The target was a STAS domain-containing protein from Catellatospora.

Target sequence: MTAALRLRLYSTALGLYLTAGGRLDTASAHRLTTTIDLALRRLRPSRLVLDLRDVDHIDAAGVATLIACRRDVRARGAELRITQPSACVRATVRACGADDLLAPAPGTRPQLPPAAALRRSHRPGRHCLRPPRLGRLSLSRRPHR

Starting binder sequence: SDYEEIKRLAKKLAKSKDPKERIEIAKRILEIYERSGIEPSEGAPINVFKKNDFIVINLSDPKYGISVFVVDLKTGKLDVVGKPQ

All structures and binding effects here were computed, and however plausible, none was measured.

N52Y/F54K/Q85Y underperformed the starting design in silico. Binder N52 had hydrogen-bonded to the backbone of target L43, binder F54 had rested against target R42 and L43, and binder Q85 had lacked a steady partner. The variant could not be placed reliably. A lysine near target R42 may have been repelled, but no edit was isolated.

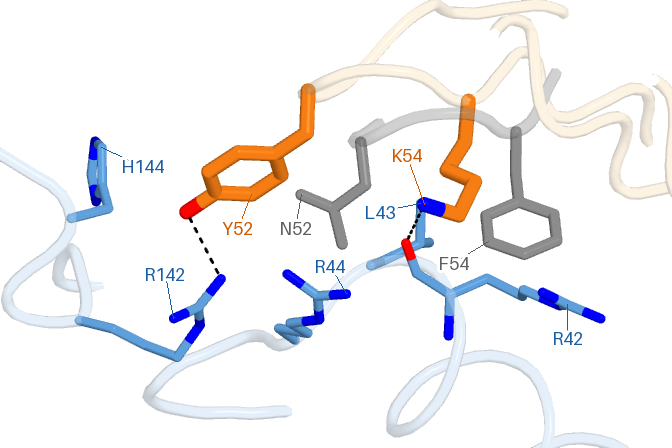
F54K and N52Y near target R42, L43 and R44, with old side chains gray, new ones orange and target residues blue. The close-ups each come from a single predicted structure, whose polar contacts are dashed; the discussion ignores those that don't recur across predictions.

E42Y raised predicted affinity sharply and became the best design so far. In this binder loop, glutamate had formed a salt bridge with target R53 but sat near the like-charged D54. Tyrosine lay against target T19, R53 and D54 and hydrogen-bonded to D54, probably replacing repulsion with a favorable contact. The pose shifted, bringing binder G43 and N47 onto target Y10.

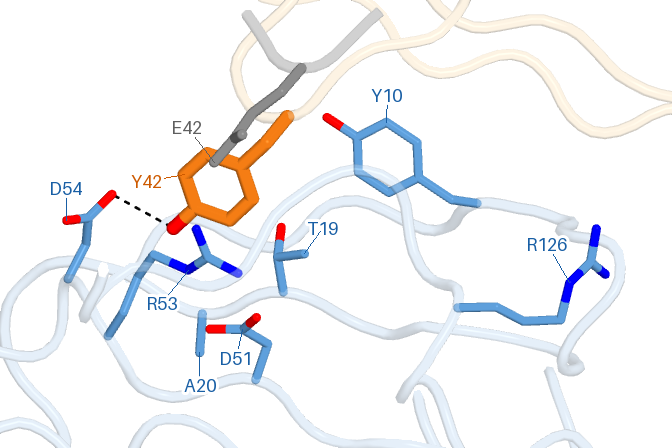
E42Y beside target T19, R53 and D54.

N58W/K77N was a far poorer predicted binder than the best design so far. Binder N58, on strand 2, had touched target R8 and L9 and hydrogen-bonded to the L9 backbone, while binder K77 had sat near the like-charged target R42. No dependable pose emerged. Losing the asparagine's bond was a plausible but unisolated cause.

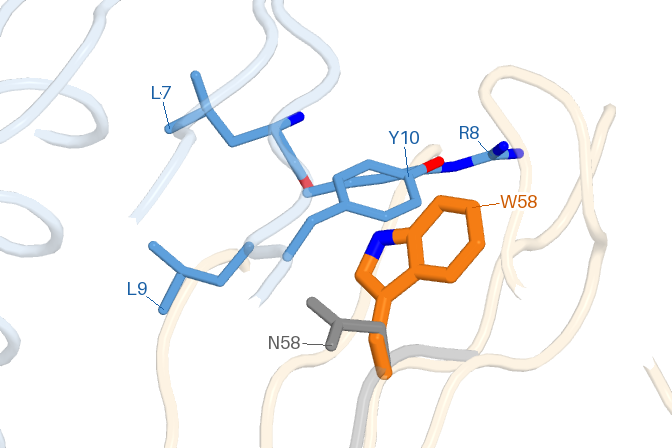
N58W overlaid on the earlier pose, near target R8 and L9.

I66Q left predicted affinity about level and was not kept. The isoleucine, on binder strand 3, had made no consistent contact. Glutamine reached target R6 and hydrogen-bonded to the L7 backbone in a shifted pose, without evident benefit.

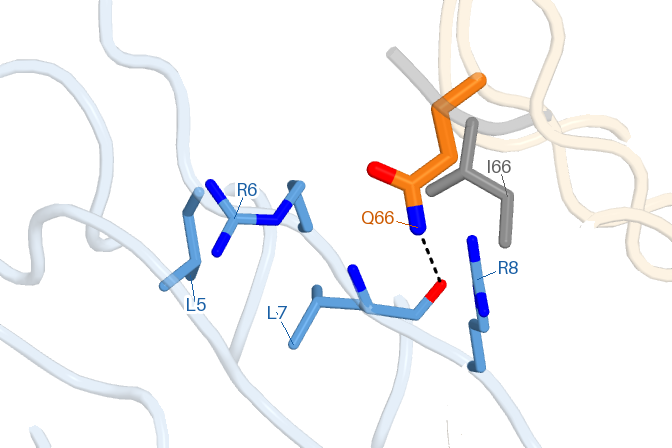
I66Q near target R6 and L7, with the old binder overlaid on the new pose.

N58T/V81Y was predicted to destabilize the complex severely. It removed the binder asparagine that bonded to target L9 and enlarged a strand 4 valine that had only grazed target R31, T34, T35 and L38. Threonine may have been too short, or tyrosine too bulky, but the pose was too uncertain to tell.

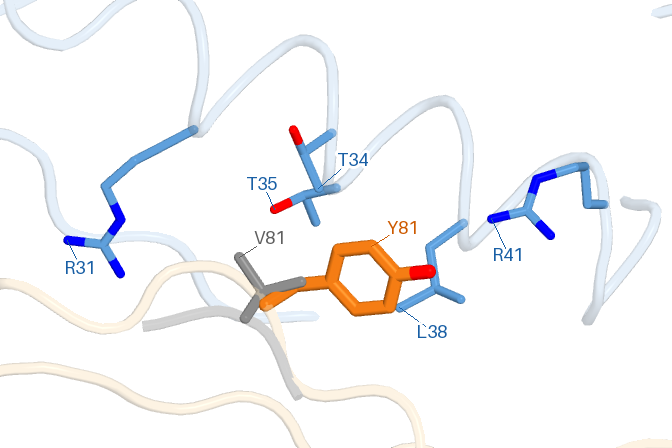
V81Y overlaid on the earlier pose, near target R31, T34, T35 and L38.

V70F outperformed the best design so far by a wide margin in silico and was carried forward. Valine on binder strand 3 had contacted target L38 and R42, and phenylalanine also reached L9, A39 and L43. The ring probably filled a largely hydrophobic patch between the target's helix and strand, outweighing the loss of binder V56's contact with target L9 as the pose moved.

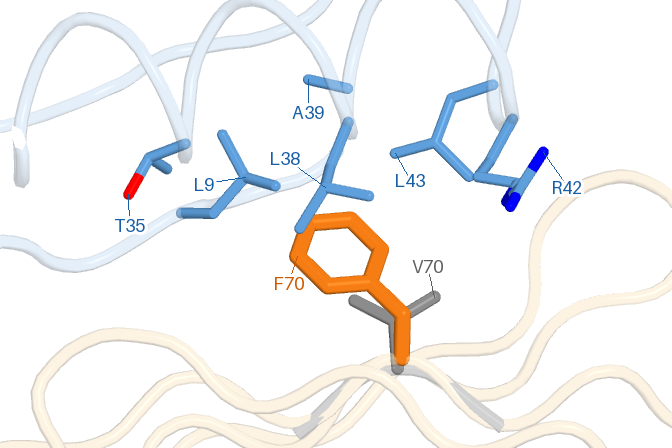
V70F among target L9, L38, A39, R42 and L43, with the old binder overlaid on the new pose.

With F70I, predicted affinity fell, so phenylalanine stayed. Isoleucine retained only the contact with target R42, and new contacts from binder V56 to target L9 and from binder V81 to target T35 did not compensate. Hydrophobic character apparently was not enough without the ring's size and shape.

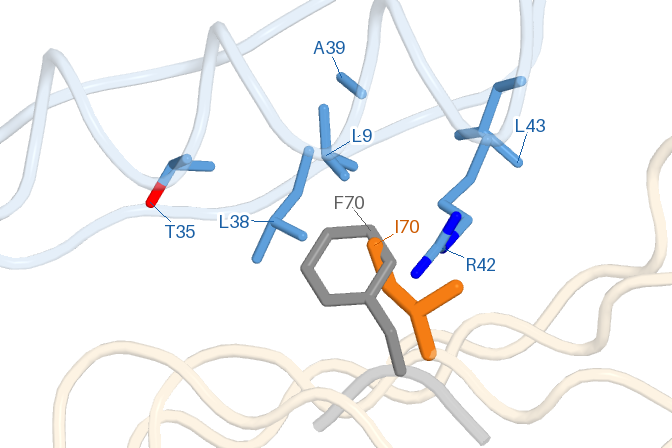
F70I among target L9, L38, A39, R42 and L43.

F54N/I66N was a better predicted binder and became the best design so far. On strand 2, binder N54 kept the phenylalanine's contacts with target R42 and L43 and added hydrogen bonds to the backbone and side chain of R42. Binder N66 still touched target R6, as isoleucine had by then, and bonded to the L7 backbone. Both amides seemed suited to accessible backbone groups, although their contributions could not be separated. In the shifted pose, binder F70 gained a backbone bond to target R42, while binder N52 lost its bond to target L43.

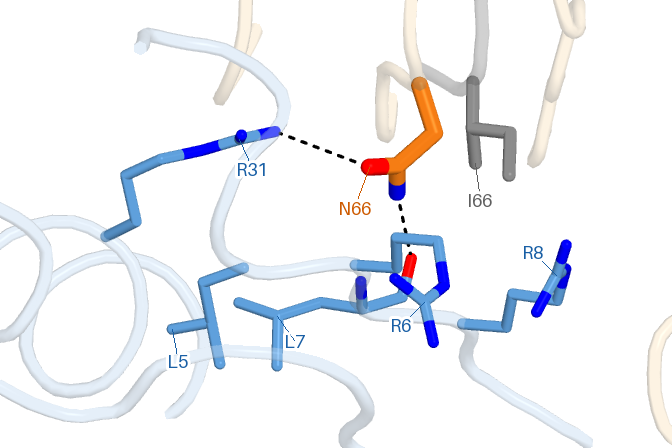
I66N near target R6, L7 and R31.

E34Q/Q85N made little difference in silico and was dropped. Binder E34, on helix 2, had made a backbone hydrogen bond to target R126, whereas glutamine only brushed target R120 and R123. Binder position 85 had no lasting contact with either side chain.

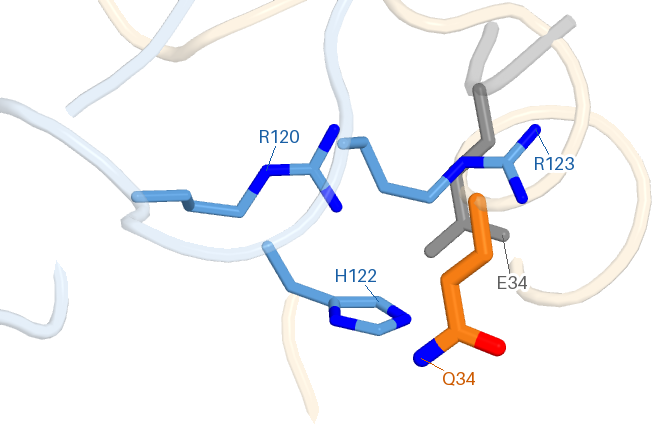
E34Q near target R120, H122 and R123.

K77E was predicted neither to stabilize nor to destabilize the complex, and lysine was retained. This binder strand 4 residue went from a backbone hydrogen bond with target R42 to a glancing contact. No salt bridge formed, which may explain why the complementary charge brought no gain.

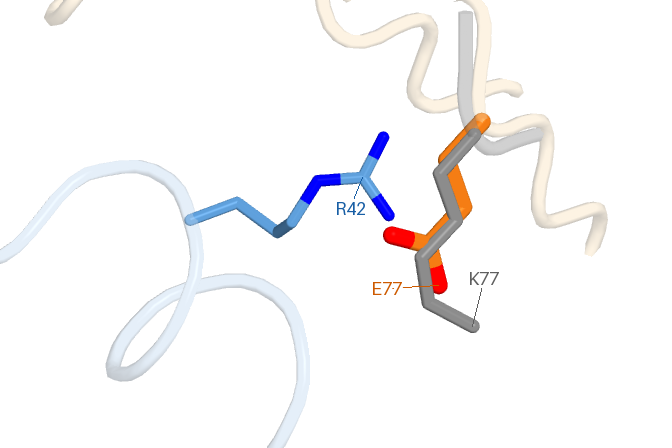
K77E beside target R42.

Predicted affinity held steady with S41G, which was not adopted in this round. The binder loop kept its backbone hydrogen bond to target Y10, an interaction needing no side chain. Serine's lost contact with target A115 appeared dispensable.

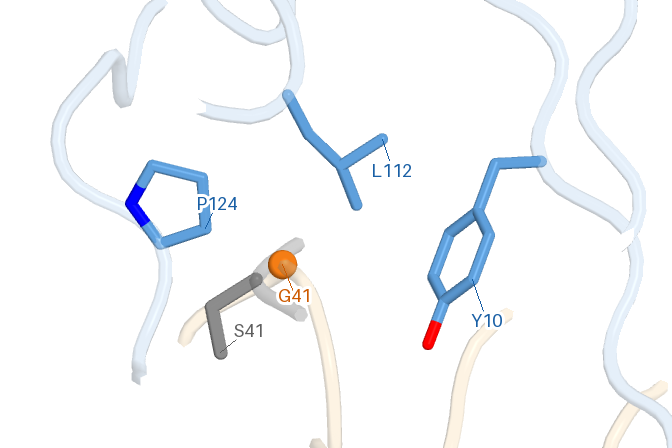
S41G near target Y10, with the old binder overlaid on the new pose.

G37D/A44R/F70M underperformed in silico. Binder M70 held on to target L38 and R42 but lost the ring's contacts with L9, A39 and L43. In the binder's loops, D37 newly skimmed target R126, and R44 made a backbone hydrogen bond to target R8, which alanine had scarcely reached. Binder S41 and Y42 also lost contacts. Given F70I, removal of the ring was a likely contributor, though the other edits could have shared the blame.

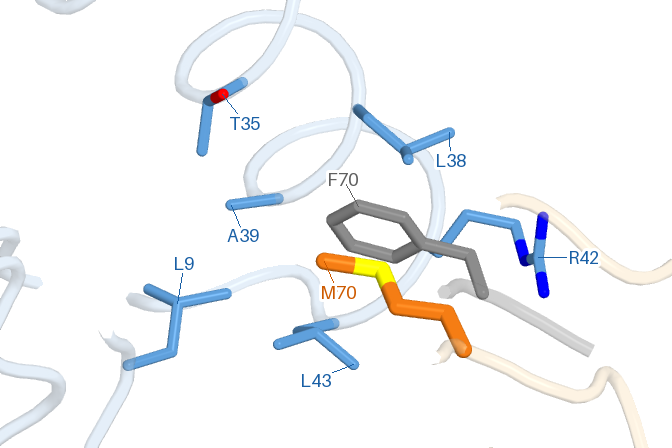
F70M among target L9, L38, A39, R42 and L43.

E34Q/G43D was neither a better nor a poorer predicted binder and was set aside. Backbone hydrogen bonds from binder E34 to target R126 and from binder G43 to target Y10 disappeared, and the aspartate hardly met target R8. Binder Y42 traded target D54 for Y10, while binder K51 and V68 gained contacts, perhaps balancing the losses.

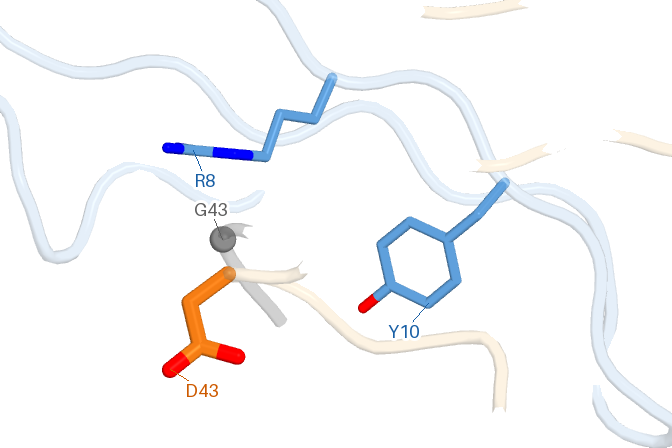
G43D near target R8 and Y10.

K51R roughly matched the best design so far in silico and was not kept. Lysine on binder strand 1 had leaned on target L43. Arginine did too, adding a bond to that residue's backbone and a contact with target P45. These contacts did not explain the flat result.

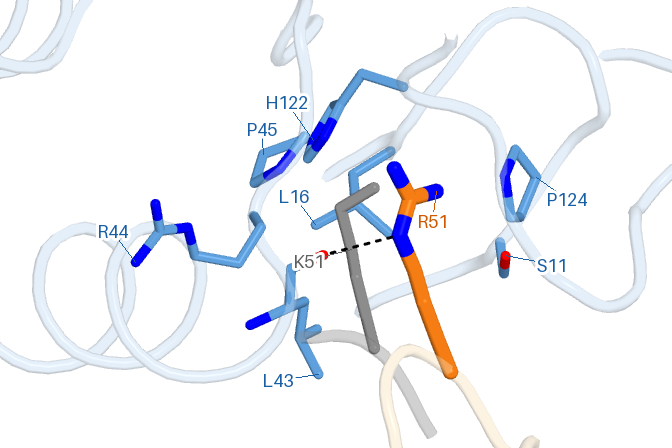
K51R near target L43, R44 and P45.

Q85N alone left predicted affinity essentially unchanged, and glutamine stayed. Neither amide at the binder's C-terminus engaged the target consistently.

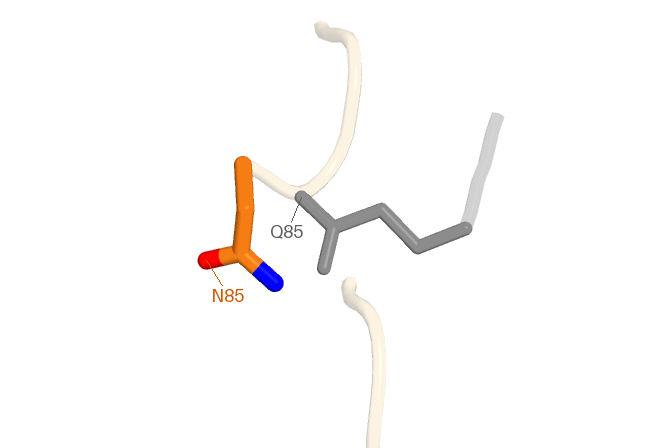
Q85N with the old binder overlaid on the new pose and no target residue close enough to draw.

S41G/S60D/V68I was predicted to stabilize the complex, and all three edits were carried forward. On binder strand 2, serine's hydrogen bond to target R8 gave way to aspartate's salt bridges with R6 and R8. On strand 3, isoleucine settled against target L9, which valine had only grazed. Binder G41 kept just a faint contact with target Y10, while the backbones of binder Y42 and G43 bonded to target R8. Since S41G alone had been neutral, the gain probably came from charge pairing, fuller packing or both.

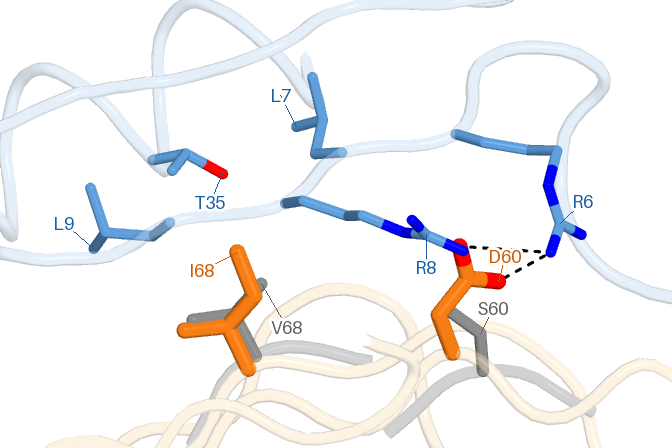
S60D and V68I near target R6, R8 and L9.

Y42P/F49M/D60E performed about as well in silico as the best design so far and did not replace it. Binder P42 lost target R53 and D54, gained Y10, and kept T19 and the backbone bond to R8. Binder M49 retained the phenylalanine's contacts with target L9, Y10, S11 and L16, but not L43. Binder E60 preserved the salt bridges. Unless the edits offset one another, this suggested that E42Y had owed more to removing glutamate or reaching target T19 than to the ring itself.

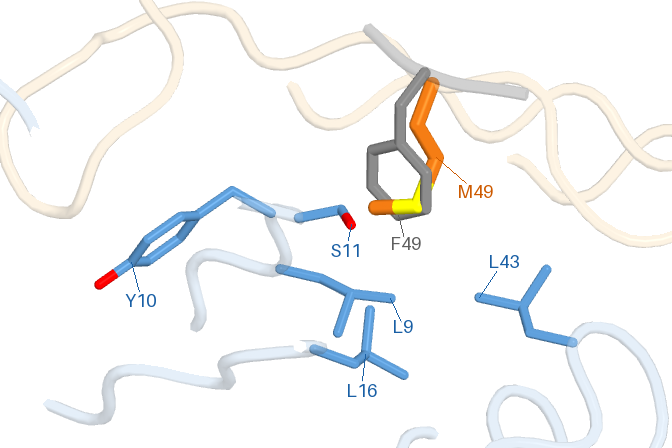
F49M near target L9, Y10, S11, L16 and L43.

The best design overall carried S41G/E42Y/F54N/S60D/I66N/V68I/V70F. It was a far better predicted binder than the start, with a confidently modelled interface.

Final binder sequence: SDYEEIKRLAKKLAKSKDPKERIEIAKRILEIYERSGIEPGYGAPINVFKKNDNIVINLDDPKYGNSIFFVDLKTGKLDVVGKPQ

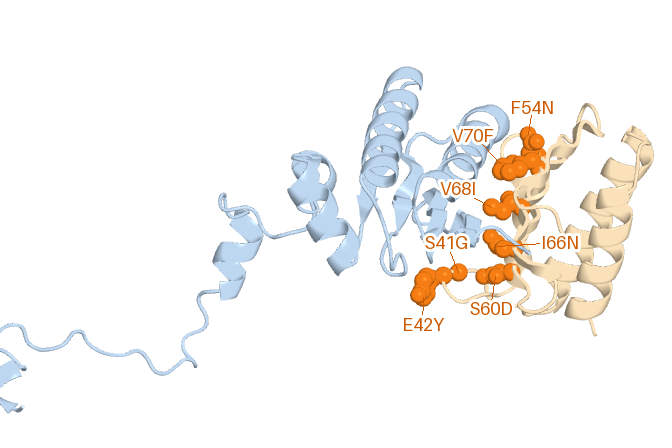
The whole final complex, with the target pale blue, the binder pale orange and side chains that differ from the start as orange spheres.

The predictions favored a binder that covered both the target's R6–S11 strand and the helix bearing L38, R42 and L43. The clearest preferences were an aromatic ring at binder position 70, spanning strand and helix, and an uncharged residue such as tyrosine at 42, near target T19 and D54. With support only from combined edits, they also favored an acid at binder position 60 facing target R6 and R8, isoleucine at 68 against target L9, and small amides at 54, 58 and 66 bonding to the target's backbone. A hydrophobic side chain at binder position 49 and a salt bridge from the unedited binder D79 to target R42 rounded out the modelled interface.

The predictions argued against smaller or more flexible side chains at binder position 70, glutamate at 42 and, less certainly, replacing N58 or introducing lysine at 54 or tyrosine at 52 or 81. The edits tried at binder positions 34, 51, 77 and 85 offered no predicted gain, and an added hydrogen bond did not always raise predicted affinity.